# Nanobody replacements against a Tox-PL-2 domain-containing protein

The target, a Tox-PL-2 domain-containing protein from Cyanophyceae: MSQLSEEEIFQEIGKIIQRFDLYQCDACARAILQWLQANNIQGKILKLKTATRRDGYILSWRLERQDITNSITQTGVHYGVEVLGRVFDNLSVEGMTREDWLNDFDCPSHQFILTELDSL

The starting nanobody, numbered sequentially along its chain: EVQLVESGGGLVQAGGSLRLFCAASGFTERVHLAAWLRQAPGKRREWVADIRSDGGYSYADSVKDRFTISRDNAKNTVSLQMNSLKPEDTAIYFCARSAIERDPYDSSTYTVRWYWGQGTQVTVSS

Computed backbone of the complex, before any changes:
């Protein structure tokens, strides 16, 4: 039986994230969920989508601070995994509160739709 | 009609202070975060400071200990006190607010919307 602490869970998720690149948010989210399931830990997918199809890209303030101005997506969709009150994605190894995660993104219309999902 | 109006910008000598204000009106959504960003000529916009609905706040390293963000809920304003100003602080300062609202038909869906002001110029002379 896994008896991982919250800190150990977050550290292991960070190790998983390090395997993925900028346009691999869905693969990263799947890998995190697979690990959580193997350890009997509940997780939730957060799907962030631009409000219109004309906004086919999303900017991240985390990346902007590093002078990376590329869209984090080619479809206007980005995924994160929420576990134990923290949201994780492929863009950084540290988790964030849901509020901080949602506020990290911008797009041309300045509007997103967030959907909570059990799986991809 | 949602409106954010910045004020308090101007010309000041290095070492001086300014206080920026952001007045908000017309919001029907719950407001979760208020932020100040800035953009200098020829540079990308920069996150400066934010204050969240729970009272938490954060600052960019470049302004930490010199700038203070605060909120006045009675006046529906957010302010930025800027002390020990440097020429590097010269920029157009923008007020921004995020609002998050649950979809009335689907409890697992939310709309996240950002609102921006027009900006106020701050110029710090040496």
């Amino acid at each position: 039986m896994s008896q991982l602490s919250e800190e150990e869970i977050f550290q292991e998720i960070g190790k998983i994230i390090q395997r993925f690149d900028l346009y691999q948010c869905d693969a990263c989210a799947r890998a995190i969920l697979q690990w959580l399931q193997a350890n009997n830990i509940q997780g939730k997918i957060l799907k962030l989508k631009t409000a219109t199809r004309r906004d086919g890209y999303i900017l991240s303030w985390r990346l902007e601070r590093q002078d990376i101005t590329n869209s984090i997506t080619q479809t206007g969709v980005h995924y994160g995994v929420e576990v134990l009150g923290r949201v994780f994605d492929n863009l950084s190894v540290e988790g964030m509160t849901r509020e901080d995660w949602l506020n990290d993104f911008d797009c041309p219309s300045h509007q997103f739709i967030l959907t909570e999902l059990d799986s991809l | 009609e949602v409106q954010l109006v910045e004020s308090g910008g101007g010309l000041v000598q290095a070492g001086g202070s300014l206080r920026l204000f952001c007045a908000a009106s017309g919001f029907t959504e719950r407001v979760h975060l208020a932020a100040w960003l800035r953009q200098a000529p020829g540079k990308r916009r920069e996150w400066v400071a934010d204050i969240r609905s729970d009272g938490g706040y954060s600052y960019a390293d470049s302004v930490k200990d010199r700038f203070t963000i605060s909120r006045d809920n009675a006046k529906n304003t957010v302010s930025l006190q800027m002390n020990s100003l440097k020429p590097e602080d010269t920029a157009i300062y923008f007020c921004a607010r995020s609002a998050i609202e649950r979809d009335p038909y689907d409890s697992s869906t939310y709309t996240v919307r950002w609102y921006w002001g027009q900006g106020t110029q701050v110029t710090v002379s040496s």

All structures and binding effects here, however believable, are computed rather than measured.

## Mutant 1

Problem: The binder's G56, in CDR2, has no lasting contact with the target. What does G56R do?

Solution: Predicted affinity rises sharply, and G56R is carried forward. R56 forms a salt bridge with target D100, while binder H32 and S53 gain contacts with target E99. A positive side chain probably suits this acidic stretch of helix.

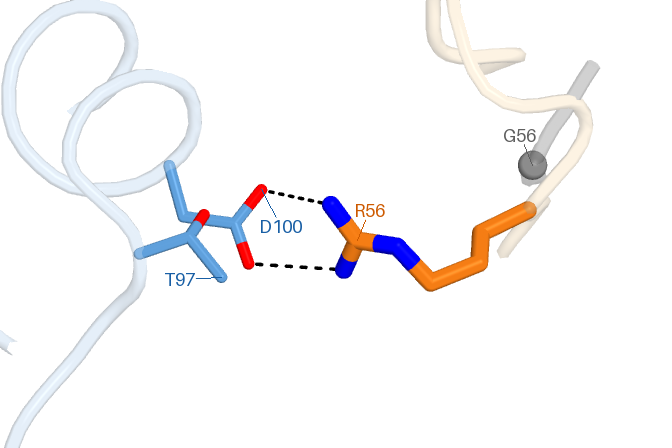
G56R with target T97 and D100, showing the old residue in gray, the new in orange and the target's in blue. Throughout, dashed lines are the polar contacts of just the one model drawn; some don't hold up in repeat predictions, and the text doesn't count them.

## Mutant 2

Problem: In CDR1, L33 rests against target N103. How does L33I compare with the best design so far?

Solution: It is expected to be a weaker binder, so L33 stays. I33 also rests against N103, and the contacts leave the loss unexplained.

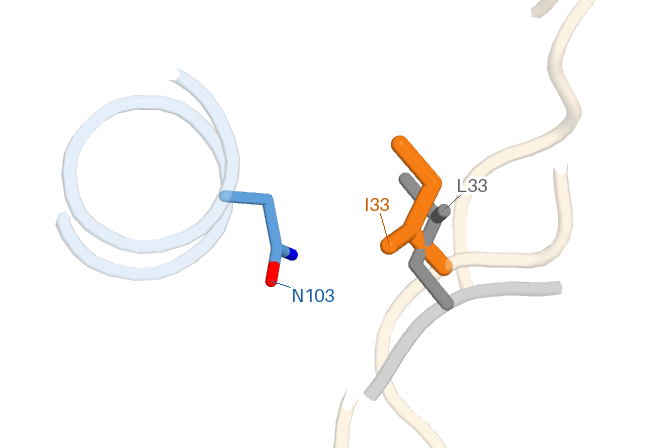
L33I beside target N103.

## Mutant 3

Problem: In CDR3, T109 grazes target I113, L114 and T115, and T111 lies against target Q111. What follows from T109W/T111Y?

Solution: Predicted affinity falls steeply, and both threonines stay. The rings meet target I113 and Q111, but binder S53, S108 and R113 each lose a hydrogen bond. Added bulk may disturb the fit along the target's strand.

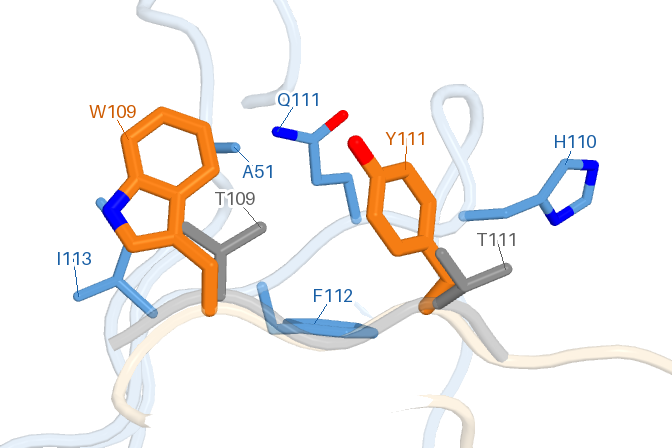
T109W/T111Y with target H110 through I113, the old binder overlaid on the new pose.

## Mutant 4

Problem: I100 in CDR3 touches target L102. Does I100L matter?

Solution: Predicted affinity is about the same, and I100 remains. The leucine only brushes L102, suggesting that this contact contributes little.

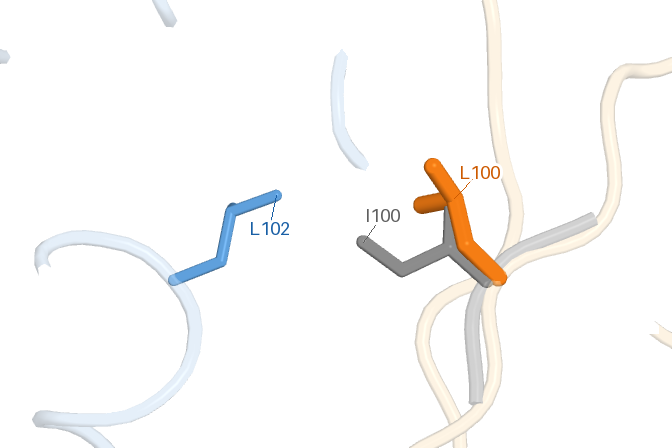
I100L beside target L102.

## Mutant 5

Problem: Binder L33 touches target N103, and S108 in CDR3 shares a backbone hydrogen bond with target E116. What about L33E/S108M?

Solution: Predicted affinity is lower, and neither is kept. The binder shifts, M108 bonds to target L114 instead, and E33 lies near target D100, which loses its salt bridge to binder R52. Repulsion between the acids is a plausible cause, though the methionine may contribute.

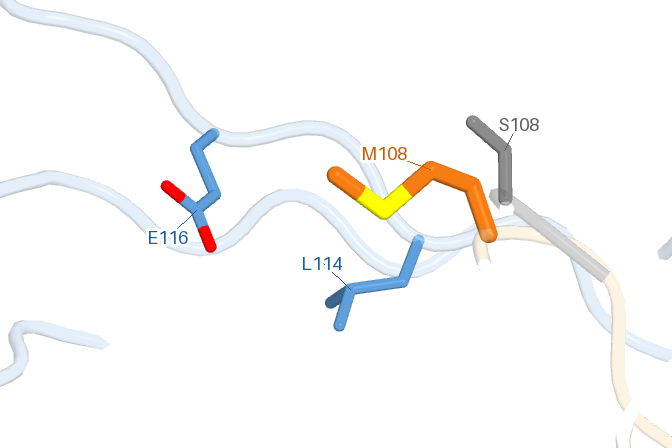
S108M with target L114 and E116, the old binder overlaid on the new pose.

## Mutant 6

Problem: Binder L33 meets target N103, while S53 in CDR2 hydrogen-bonds to target E99. How does L33V/S53Y fare?

Solution: Predicted affinity falls, and the pair is dropped. V33 still meets N103, but Y53 hardly reaches E99. Losing the serine's hydrogen bonds may account for part of the fall.

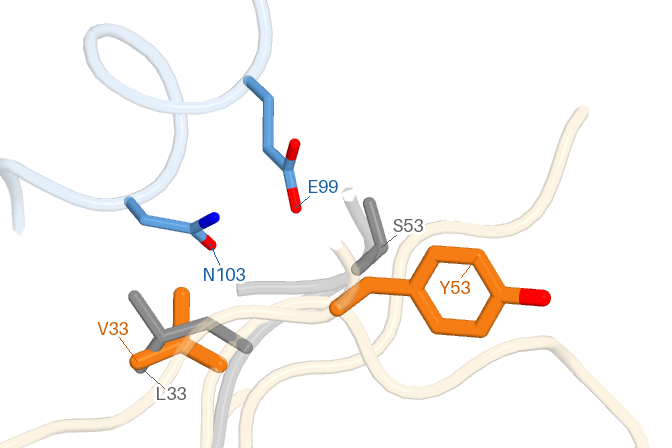
L33V/S53Y with target E99 and N103.

## Mutant 7

Problem: In CDR1, H32 leans on target E99 and L33 on target N103. What does H32V/L33S bring?

Solution: This mutant is expected to be a weaker binder and is set aside. V32 keeps the E99 contact, and S33 hydrogen-bonds to N103. That bond may not repay the packing given up by two smaller side chains.

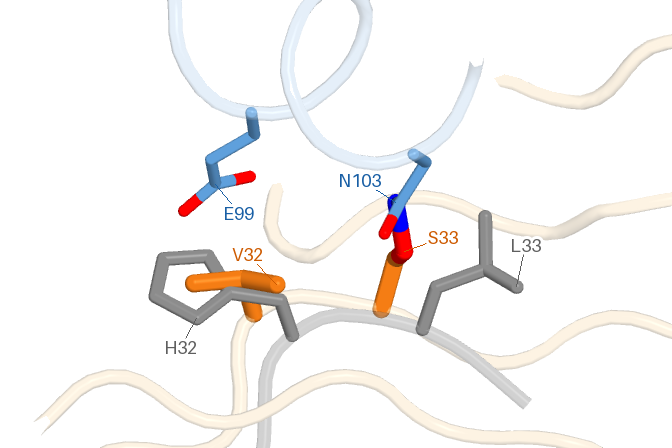
H32V/L33S with target E99 and N103.

## Mutant 8

Problem: Binder S53 hydrogen-bonds to target E99. Y110 in CDR3 pairs its backbone with target L114 and lies against both L114 and E116. Where does S53R/Y110M lead?

Solution: Predicted affinity is lower, so neither stays. R53 finds no stable partner, while M110 holds L114 but touches target R98 in place of E116. The lost serine bonds are again a suspect, although the two effects cannot be separated.

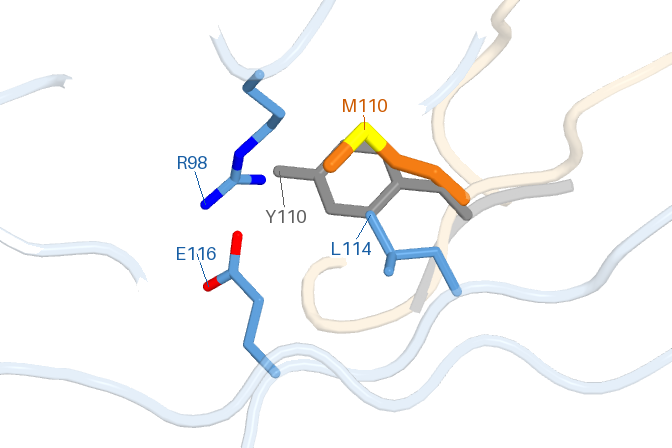
Y110M with target R98, L114 and E116.

## Mutant 9

Problem: Binder S108 bonds to target E116, backbone to backbone. What happens with S108D?

Solution: Predicted affinity hardly moves, and S108 remains. D108 keeps the bond despite bringing its negative charge near E116, perhaps because backbone pairing depends little on the side chain.

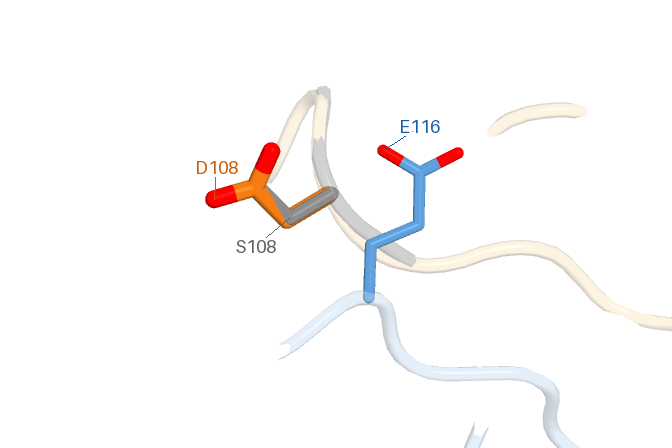
S108D beside target E116.

## Mutant 10

Problem: Binder S108 and Y110 pair with the backbones of target E116 and L114, and the tyrosine touches both. What is the effect of S108F/Y110T?

Solution: Predicted affinity is essentially unchanged, and the best design so far stands. F108 loses its backbone bond and only skims the target, while T110 keeps its bond and packing with L114. Binder D54 also no longer sits near the like-charged target E99, which may offset the losses.

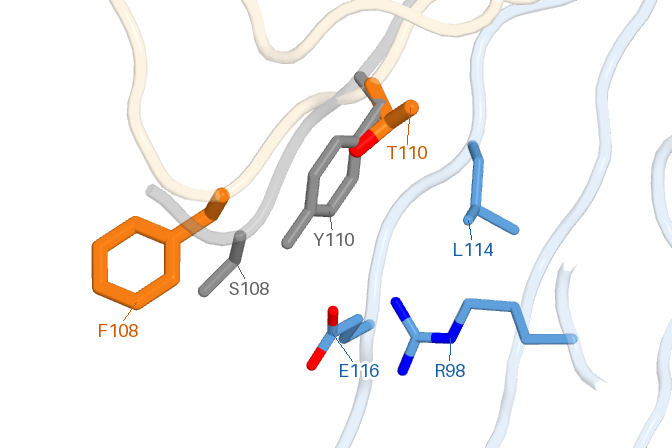
S108F/Y110T with target R98, L114 and E116.

## Mutant 11

Problem: Binder L33 rests on target N103, and binder S108 bonds to the backbone of target E116. How does L33T/S108N compare?

Solution: Predicted affinity is much higher, making this the best design so far. T33 hydrogen-bonds to target E99 and N103 while still resting on N103, and N108 keeps the backbone bond. Among other changes, binder R56 gains a hydrogen bond to target T97, and binder H32 loosens from E99.

Threonine may succeed by combining a hydroxyl with a methyl group for packing, which serine, valine and isoleucine cannot do. Neither replacement is tested alone, so the credit is uncertain.

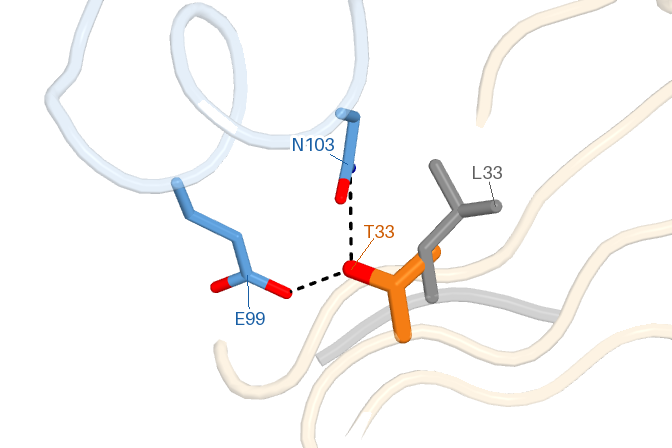
L33T with target E99 and N103.

## Mutant 12

Problem: R52 in CDR2 lies against target E99 and forms a salt bridge with target D100. What does R52Y do?

Solution: Predicted affinity falls a long way, so R52 stays. Y52 touches target M96 and D100 but cannot form the salt bridge, and binder S53 and R56 each lose a hydrogen bond. Despite new contacts elsewhere, the acidic patch appears to need this positive charge.

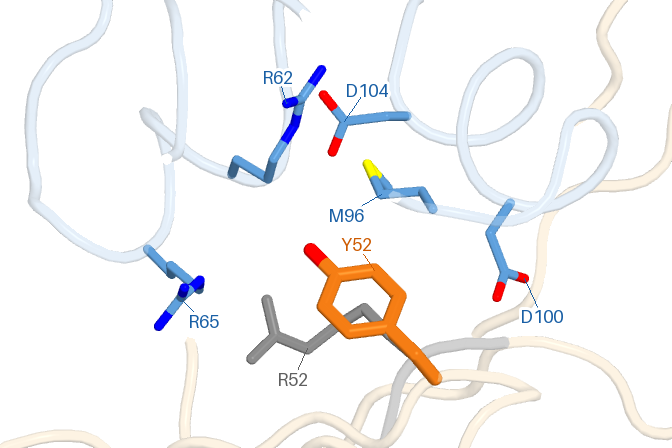
R52Y with target R65, M96 and D100, the old binder overlaid on the new pose.

## Mutant 13

Problem: Binder R56 bonds to target T97 and D100, and binder Y110 lies along target L114 and E116. What comes of R56Y/Y110I?

Solution: The result is expected to be a far weaker binder and is discarded. Y56 has no lasting contact, the backbone of I110 pairs with target F112 instead of L114, and the binder shifts, stripping its T33 of contacts. The lost salt bridge probably matters, given G56R, but so may the altered pairing.

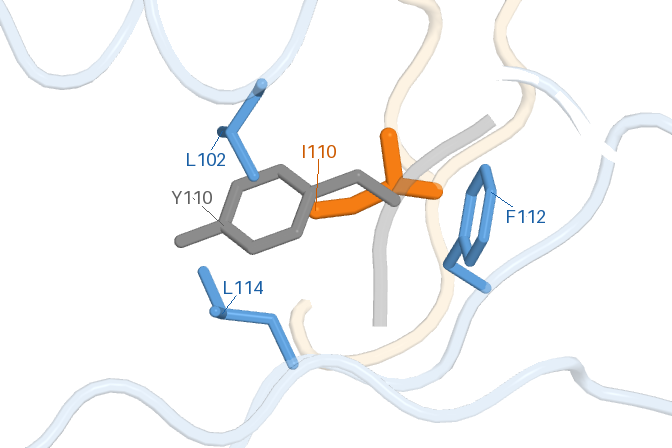
Y110I with target L102, F112 and L114, the old binder overlaid on the new pose.

## Mutant 14

Problem: Binder H32 now only grazes target E99, and S98 in CDR3 just brushes target N103. How does H32L/S98L fare?

Solution: It is expected to be a stronger binder, and both replacements are carried forward. L32 settles against E99 and L98 against target L102 and N103, while binder W114 gains contacts with target F105 and D106. The leucines probably fill loose space along the helix, though their separate shares are unknown.

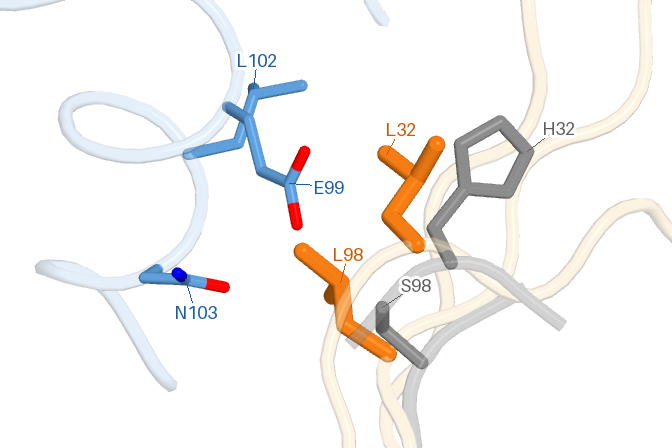
H32L/S98L with target E99, L102 and N103.

## Mutant 15

Problem: Binder L98 sits against target L102 and N103, and R113 in CDR3 touches and hydrogen-bonds to target Q111. What follows from L98Y/R113L?

Solution: Predicted affinity is much lower, and neither is kept. Y98 retains the packing and adds a hydrogen bond to the L102 backbone, while L113 touches Q111 without bonding. The lost bond or crowding by the ring could be responsible.

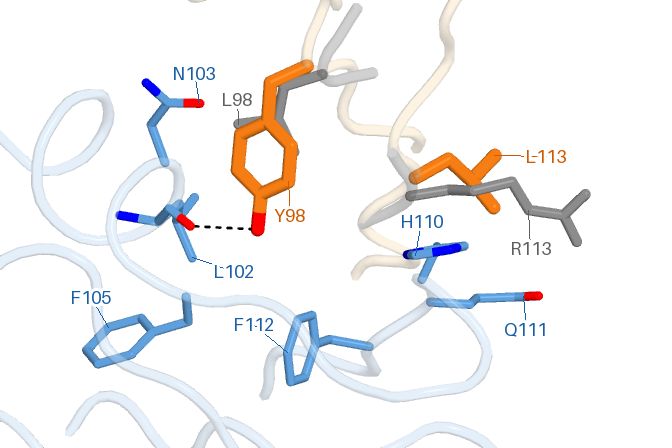
L98Y/R113L with target L102, N103 and Q111.

## What the predictions favor

The best design overall carries H32L/L33T/G56R/S98L/S108N, and its predicted affinity is far higher than that of the starting nanobody.

Its sequence: EVQLVESGGGLVQAGGSLRLFCAASGFTERVLTAAWLRQAPGKRREWVADIRSDGRYSYADSVKDRFTISRDNAKNTVSLQMNSLKPEDTAIYFCARLAIERDPYDSNTYTVRWYWGQGTQVTVSS

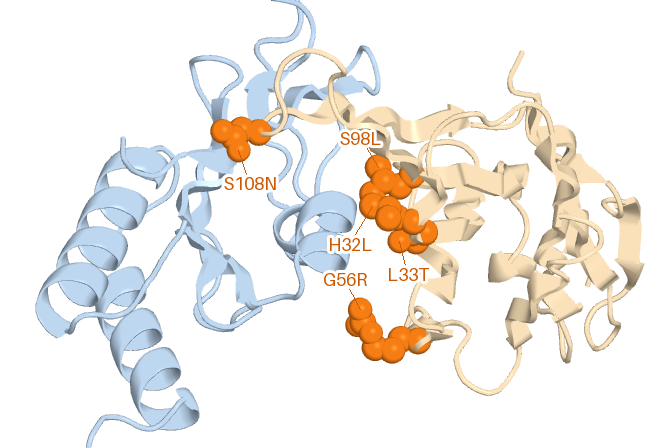
The final complex, with the target pale blue, the binder pale orange and side chains that differ from the start as orange spheres.

Facing the target's acidic E99 and D100, the predictions favor arginines at binder positions 52 and 56, which have the clearest support from single replacements. Paired replacements point to small hydrogen-bonding side chains nearby, threonine at 33 and serine at 53, and to leucines at 32 and 98 against the same helix.

Along the target's stretch from H110 to E116, the modelled interface rests on backbone pairing by binder positions 108, 110, 112 and 114, with binder R113 bonding to target Q111. Positions 108 and 110 tolerate some side-chain variety.

The predictions disfavor designs that give up either CDR2 arginine, put an acid at 33 or a large residue at 53, or place aromatic rings at both 109 and 111.